# Mutations in a minibinder against a Limosilactobacillus restriction endonuclease

An arginine in a loop just beyond the end of a β-strand marked one edge of the binding site on the target, a restriction endonuclease from Limosilactobacillus. The sequence used may represent a single domain of the enzyme.

Target sequence: MQKVYLQVKRYAPDNSVQMPEITAFSGSIKLKHADRGVFITTSTFTQGAINAAKDLNITLVNGEMLTNLMIQYQVGVEVKEHYMTYKIDGNMF

Starting minibinder, 64 residues: SEYVYEFETENGDEIIVVLDEDEEPVPVPPPKKVKLKKKEKGSNPATIAFVASQAQVAAIIIRQ

Computed backbone of the complex, before any changes:
Amino acid sequence: MQKVYLQVKRYAPDNSVQMPEITAFSGSIKLKHADRGVFITTSTFTQGAINAAKDLNITLVNGEMLTNLMIQYQVGVEVKEHYMTYKIDGNMF
Amino acid sequence: SEYVYEFETENGDEIIVVLDEDEEPVPVPPPKKVKLKKKEKGSNPATIAFVASQAQVAAIIIRQ
Repeated sequence: MQKVYLQVKRYAPDNSVQMPEITAFSGSIKLKHADRGVFITTSTFTQGAINAAKDLNITLVNGEMLTNLMIQYQVGVEVKEHYMTYKIDGNMF
Repeated sequence: SEYVYEFETENGDEIIVVLDEDEEPVPVPPPKKVKLKKKEKGSNPATIAFVASQAQVAAIIIRQ
């Protein structure tokens, strides 16, 4: 069992995550006594943020990597067999 | 805005999620491999589904 502290930033593509956000996140990991820190953004990370995360042993996931992971592992993907949900609900939406 | 959520994975790992967003949620199907244990009051279902999907991504990452 691991305790994971996850920060998610849902930003516009031109709003990159900067180093101060990573250093603040590292403090939160320690305060929560988490075993791992993961920082996900829908946008990108600046080089300063990337360098800080390496020094602080924080895993970074940018929008491109996030999309690839979600497709590969079918996270957030709706499958056709959910038609049974429509049938149970009684309405065709 | 900043919201805090707690999830448990099928393997018993605890994932604490802090969401900070300036945009409206993108609709996603709810993931099946995490269970929400605790959320901020007033969170809508689309936001919860999105945050759960991110928790599932984190669960995948920590196992690689």

However plausible, all structures and binding effects described here were computed, not measured.

In the starting model, the binder's second strand (Asp13 to Asp20) paired through backbone hydrogen bonds with the target segment from Gln2 to Arg10. The binder loop that followed passed target Arg10 and Gly76, and the binder helix covered a largely hydrophobic surface that included target Leu6, Val8, Ile40, Leu66 and Leu69. Each trial mutated the best binder so far, termed the incumbent, and mutations were carried forward only when the variant outranked it.

Trial 1. Binding was modelled for tryptophan in place of Ile61, and the result was a loss relative to the incumbent. The isoleucine, near the end of the binder helix, had rested against target Leu69, whereas tryptophan also reached target Thr59, Val61 and Met65. Far away, binder Glu21 lost its packing against target Arg10. The large ring may have gained its contacts at some cost to the overall fit.

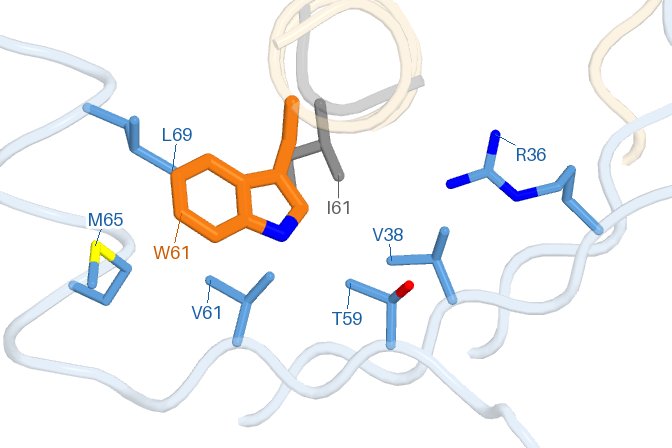
Tryptophan (orange) in place of binder Ile61 (gray), with target residues including Thr59, Val61, Met65 and Leu69 (blue). Here and below, any dashes link polar atoms that lie close in one sampled model; some don't hold up in repeat predictions, and the text doesn't count them.

Trial 2. Methionine in place of Ala55, with leucine in place of Ile62, was predicted to weaken binding. Like the alanine, Met55 only grazed the target. Leu62 kept the contacts with target Val4 and Arg36, added target Val38 and formed a backbone hydrogen bond to Arg36. However, binder Ile15 lost contact with target Leu6, and binder Pro29 with target Gly76 and Val77. The effects of the two helix mutations could not be separated.

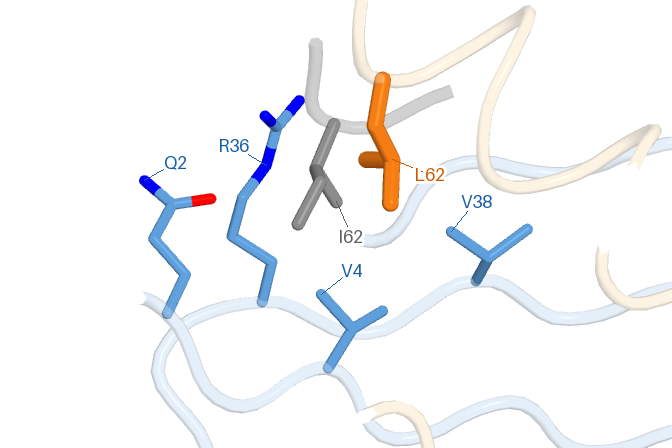
Leucine in place of binder Ile62, with target Gln2, Val4, Arg36 and Val38.

Trial 3. The variant with valine in place of Ile15 roughly matched the incumbent in predicted affinity and was not retained. Both side chains lay against target Leu6, and both are β-branched and suited to strands, so the extra carbon of isoleucine appeared dispensable. Backbone hydrogen bonds from binder Asp20 and Asp22 to target Arg10 disappeared without evident net cost, while binder Glu23 came into contact with that arginine.

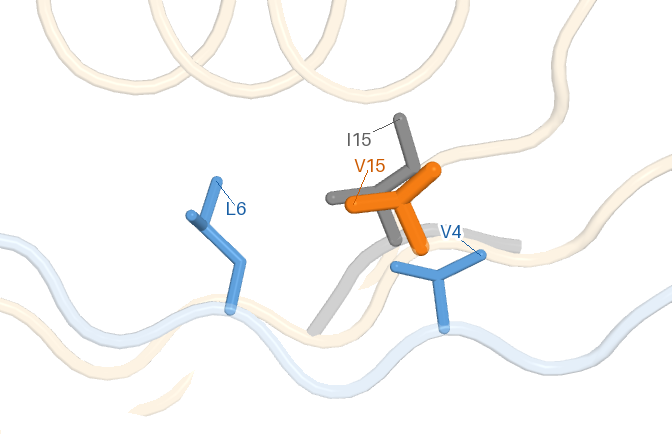
Valine in place of binder Ile15, with target Val4 and Leu6.

Trial 4. Modelling of isoleucine in place of both Asp22 and Gln56 showed a loss of binding relative to the incumbent. In the loop, Asp22 had shared a backbone hydrogen bond with target Arg10 and touched target Tyr11, but Ile22 made no lasting contact. Helix position 56 stayed against target Val75. Binder Asp20 also lost its backbone pairing, which suggested fraying at the strand end, although neither mutation was tested alone.

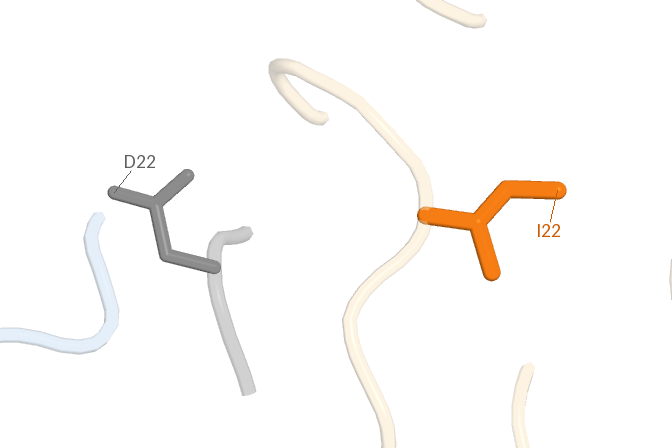
Isoleucine in place of binder Asp22, with the old binder laid onto the new pose and no target residue near enough to draw.

Trial 5. Histidine in place of Asp20, with tyrosine in place of Ala55, was predicted to make binding far weaker. Asp20 had formed a salt bridge with target Lys9 at the strand end, and Ala55 had lain just within reach of target Leu6. The variant could not be placed reliably on the target, so its contacts were unknown. Loss of the negative charge, crowding by the tyrosine, or both could have been responsible.

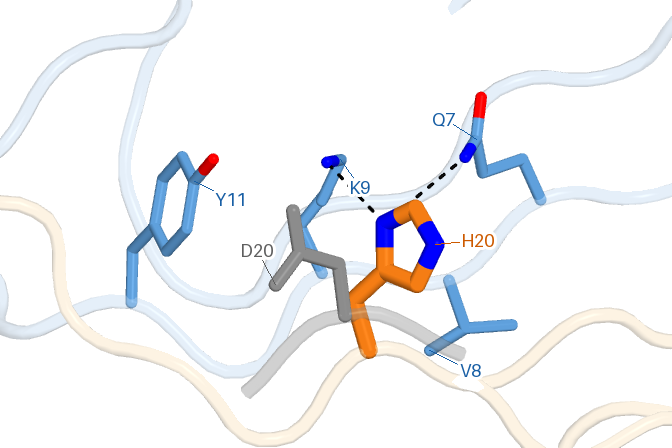
Histidine in place of binder Asp20, with target Gln7, Val8, Lys9 and Tyr11.

Trial 6. The variant with isoleucine in place of Gly12 and tryptophan in place of Glu23 gave a large loss in predicted affinity. Gly12, early in the binder's pairing strand, had brushed target Met1, and Glu23 in the loop had contacted target Ala12. Both positions received bulky hydrophobic side chains, but no dependable model of the complex emerged to show what these did.

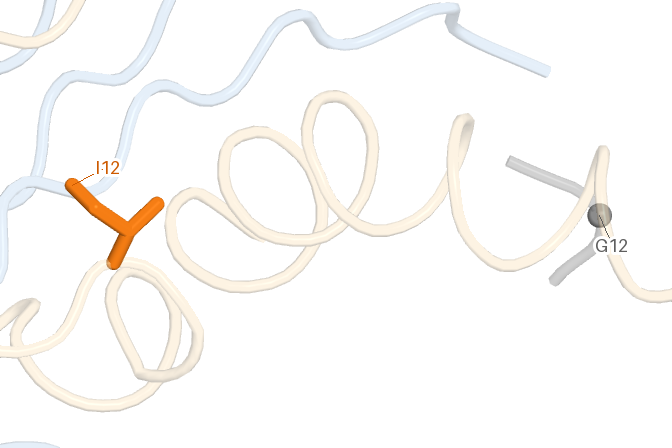
Isoleucine in place of binder Gly12, with the variant laid onto the earlier design's pose and no target residue near enough to draw.

Trial 7. Binding was computed for isoleucine in place of Gly12 alone, and the result was a loss. The isoleucine only skimmed target Gln2 and Val4, while binder Asn11 and Asp13 gained backbone pairing with Gln2. The contacts did not explain the loss, though glycine may allow a backbone shape that isoleucine resists. The steeper fall in trial 6 suggested that Trp23 had added a penalty, at least alongside Ile12.

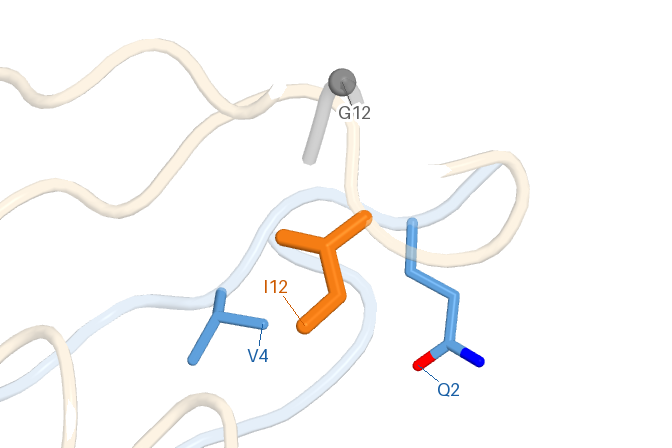
Isoleucine in place of binder Gly12, with target Gln2 and Val4 and the old binder laid onto the new pose.

Trial 8. Methionine in place of Asp13 was predicted to leave binding about the same, and the incumbent stood. The aspartate had hydrogen-bonded to the backbone of target Gln2, whereas methionine leaned on target Val4. A hydrophobic contact may have compensated for a polar one at this end of the strand.

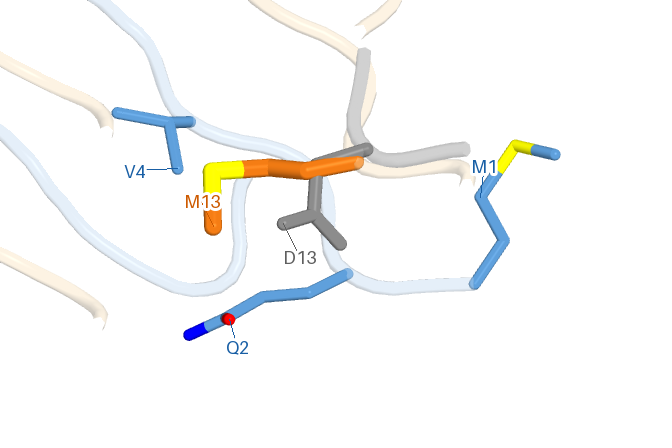
Methionine in place of binder Asp13, with target Met1, Gln2 and Val4.

Trial 9. The variant with leucine in place of Ala58 lost predicted affinity. From the helix, alanine had contacted target Leu6, and leucine extended this to target Val4 and Val38. Binder Ile15, however, lost its own contact with Leu6, and binder Asp20 and Glu21 lost contacts with target Arg10. The space where helix and strand converged was probably too tight for leucine.

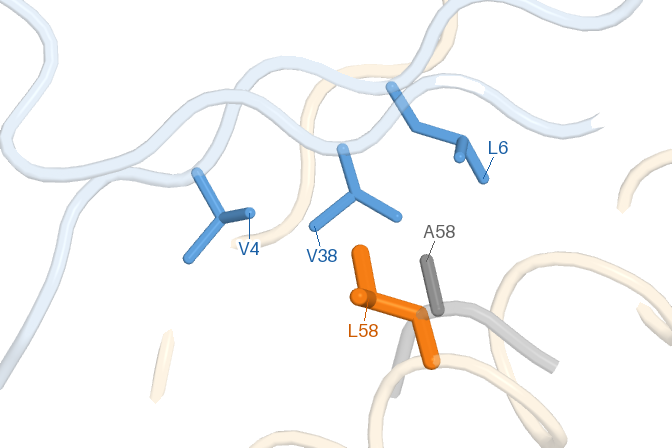
Leucine in place of binder Ala58, with target Val4, Leu6 and Val38.

Trial 10. Binding was modelled for arginine in place of Pro29, and the result was a gain over the incumbent. The proline had lain along target Gly76, Val77 and Glu78. Arginine formed a salt bridge with Glu78 and a backbone hydrogen bond with Gly76, plausibly because it supplied a positive charge and a backbone NH, both absent from proline. These apparently outweighed the loss of backbone pairing at binder Asp20. Arg29 was carried forward.

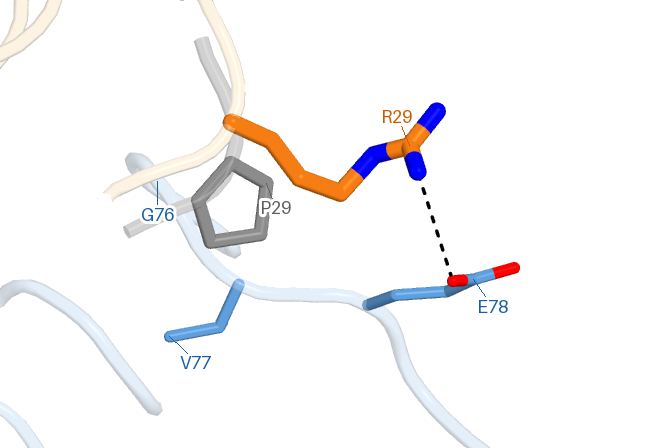
Arginine in place of binder Pro29, with target Gly76, Val77 and Glu78.

Trial 11. Glutamate in place of Ile16 was predicted to weaken binding relative to the new incumbent. The isoleucine had sat against target Lys3 and Tyr5. Glutamate preserved the backbone pairing and the Tyr5 contact and formed a salt bridge with target Lys32, but both it and binder Glu14 lost contact with Lys3. The ion pair was probably a poor exchange for a hydrophobic, strand-favoring side chain.

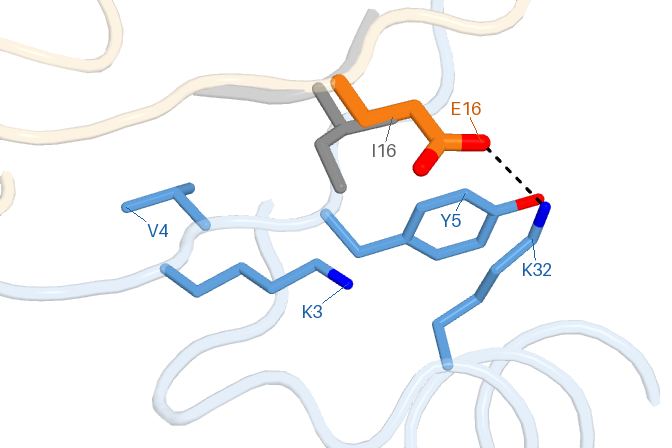
Glutamate in place of binder Ile16, with target Lys3, Val4, Tyr5 and Lys32.

Trial 12. The variant with alanine in place of Gln54 showed a loss in predicted affinity. Glutamine had reached from the helix to target Val8 and Leu66, whereas alanine made only marginal contact with target Leu6, Val8 and Ile40. Shortening the side chain likely left this hydrophobic patch underfilled.

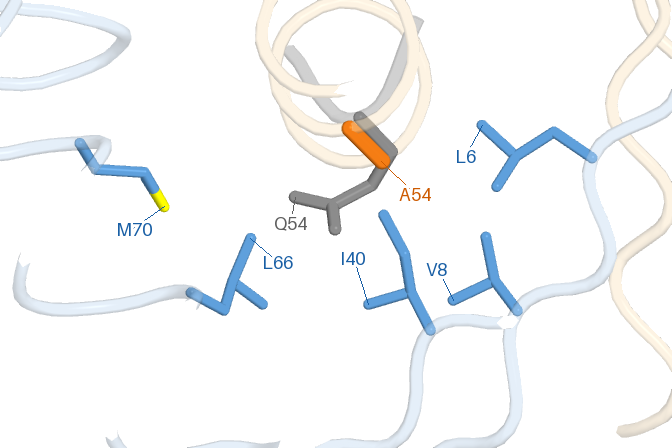
Alanine in place of binder Gln54, with target Leu6, Val8, Ile40, Leu66 and Met70.

Trial 13. Modelling of valine in place of Ile60, with tyrosine in place of Ile61, showed a large loss of binding. Val60 stayed against target Tyr73. Tyr61 spread beyond target Leu69 to Thr59, Val61 and Met65, as tryptophan had, and binder Arg29 lost its backbone hydrogen bond with target Gly76. The parallel with trial 1 suggested that aromatic rings fitted poorly at binder position 61, but Val60 may also have contributed.

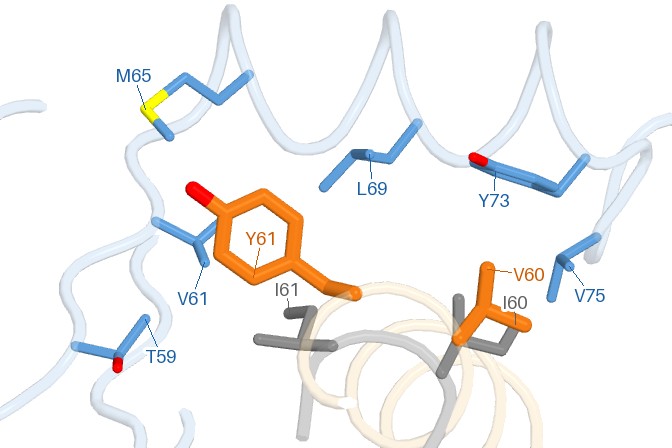
Tyrosine in place of binder Ile61 and valine in place of Ile60, with target Thr59, Val61, Met65, Leu69, Tyr73 and Val75.

Trial 14. Isoleucine in place of Val26 was predicted to strengthen binding. This loop position lay against target Arg10 both before and after, so the contacts offered no clear explanation. The additional carbon may have buried more nonpolar surface near the arginine. Ile26 joined Arg29 in the incumbent.

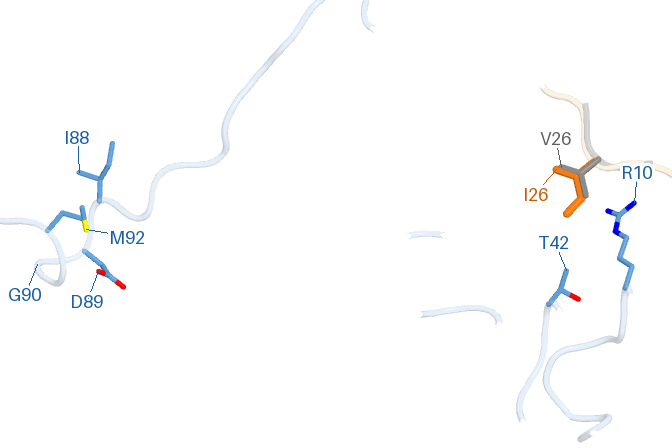
Isoleucine in place of binder Val26, with target residues including Arg10, Thr42, Ile88 and Met92.

Trial 15. The variant with lysine in place of Asp13 and phenylalanine in place of Val18 gave a large loss in predicted affinity. Lys13 still hydrogen-bonded to target Gln2. Phe18 kept the backbone pairing with target Leu6 and Val8 and the contact with target Tyr5, but lost the packing and hydrogen bond that valine had made with target Gln7. The ring may have been too bulky for the paired strands, although the charge reversal at binder position 13 could also have mattered.

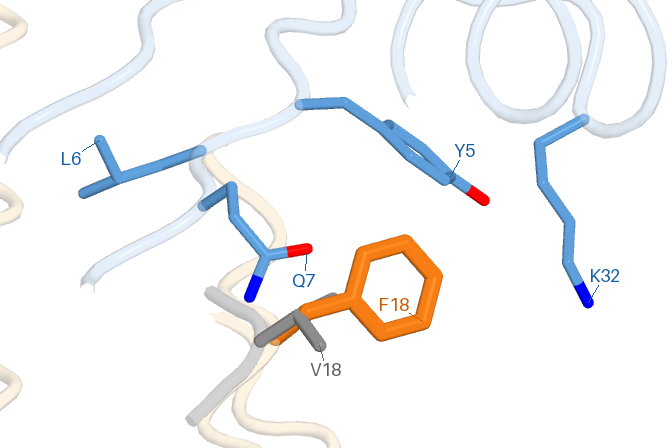
Phenylalanine in place of binder Val18, with target Tyr5, Leu6, Gln7 and Lys32.

Trial 16. Binding was computed for valine in place of Glu23, with methionine in place of Gln54, and the result was a gain. Val23 remained against target Arg10 but gave up the glutamate's hydrogen bond to its backbone. Met54 kept the contacts with target Val8 and Leu66 and added target Ile40 and Met70. A long, flexible, nonpolar side chain plausibly filled this patch better, consistent with trial 12, but neither mutation was isolated. Both were retained.

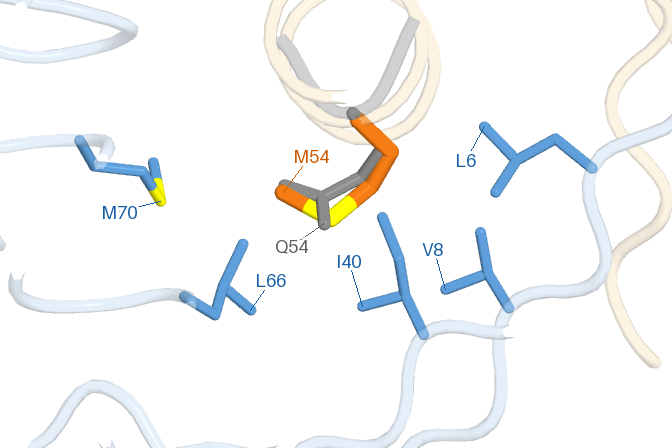
Methionine in place of binder Gln54, with target Leu6, Val8, Ile40, Leu66 and Met70.

The best design overall was that of trial 16, which carried Val23, Ile26, Arg29 and Met54. It ranked far above the starting design in predicted binding, and its interface was modelled with confidence.

Final sequence: SEYVYEFETENGDEIIVVLDEDVEPIPVRPPKKVKLKKKEKGSNPATIAFVASMAQVAAIIIRQ

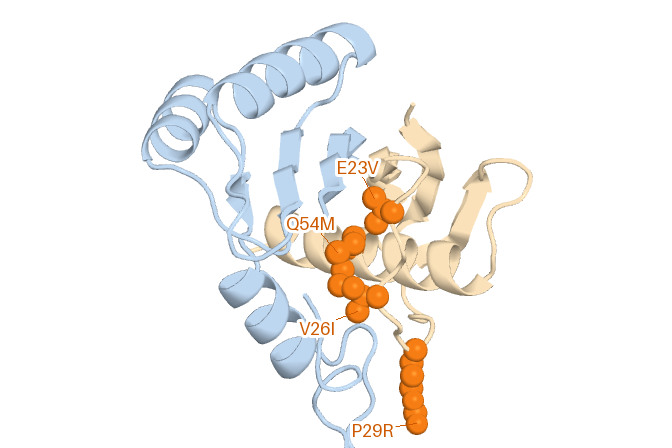
The whole final complex, with the target in pale blue, the binder in pale orange and the side chains that differ from the start as orange spheres.

Taken together, the predictions favored a binder strand that paired with the target backbone from Gln2 to Val8 through binder Glu14, Ile16 and Val18. They supported β-branched hydrophobic side chains at binder positions 15, 16 and, less certainly, 18, and the best design kept Asp20 opposite target Lys9. In the binder loop, they favored arginine at 29 against target Gly76 and Glu78, and isoleucine at 26, which in the final model met target Arg10, Ile88 and Phe93. On the helix, they favored well-fitted nonpolar side chains: a small alanine at 58, isoleucine at 61 and methionine at 54, the last tested only with Val23. Binder Val57, never varied, covered target Ile40, Leu66 and Val75.

The predictions disfavored isoleucine at binder position 12, glutamate at 16, alanine at 54, leucine at 58 and aromatic rings at 61. Large side chains at 18, 23 and 55 and replacement of Asp20 or Asp22 were also suspect, though only from paired mutations. Added bulk often reached more of the target while lowering predicted affinity, so the models favored side chains sized to the space available.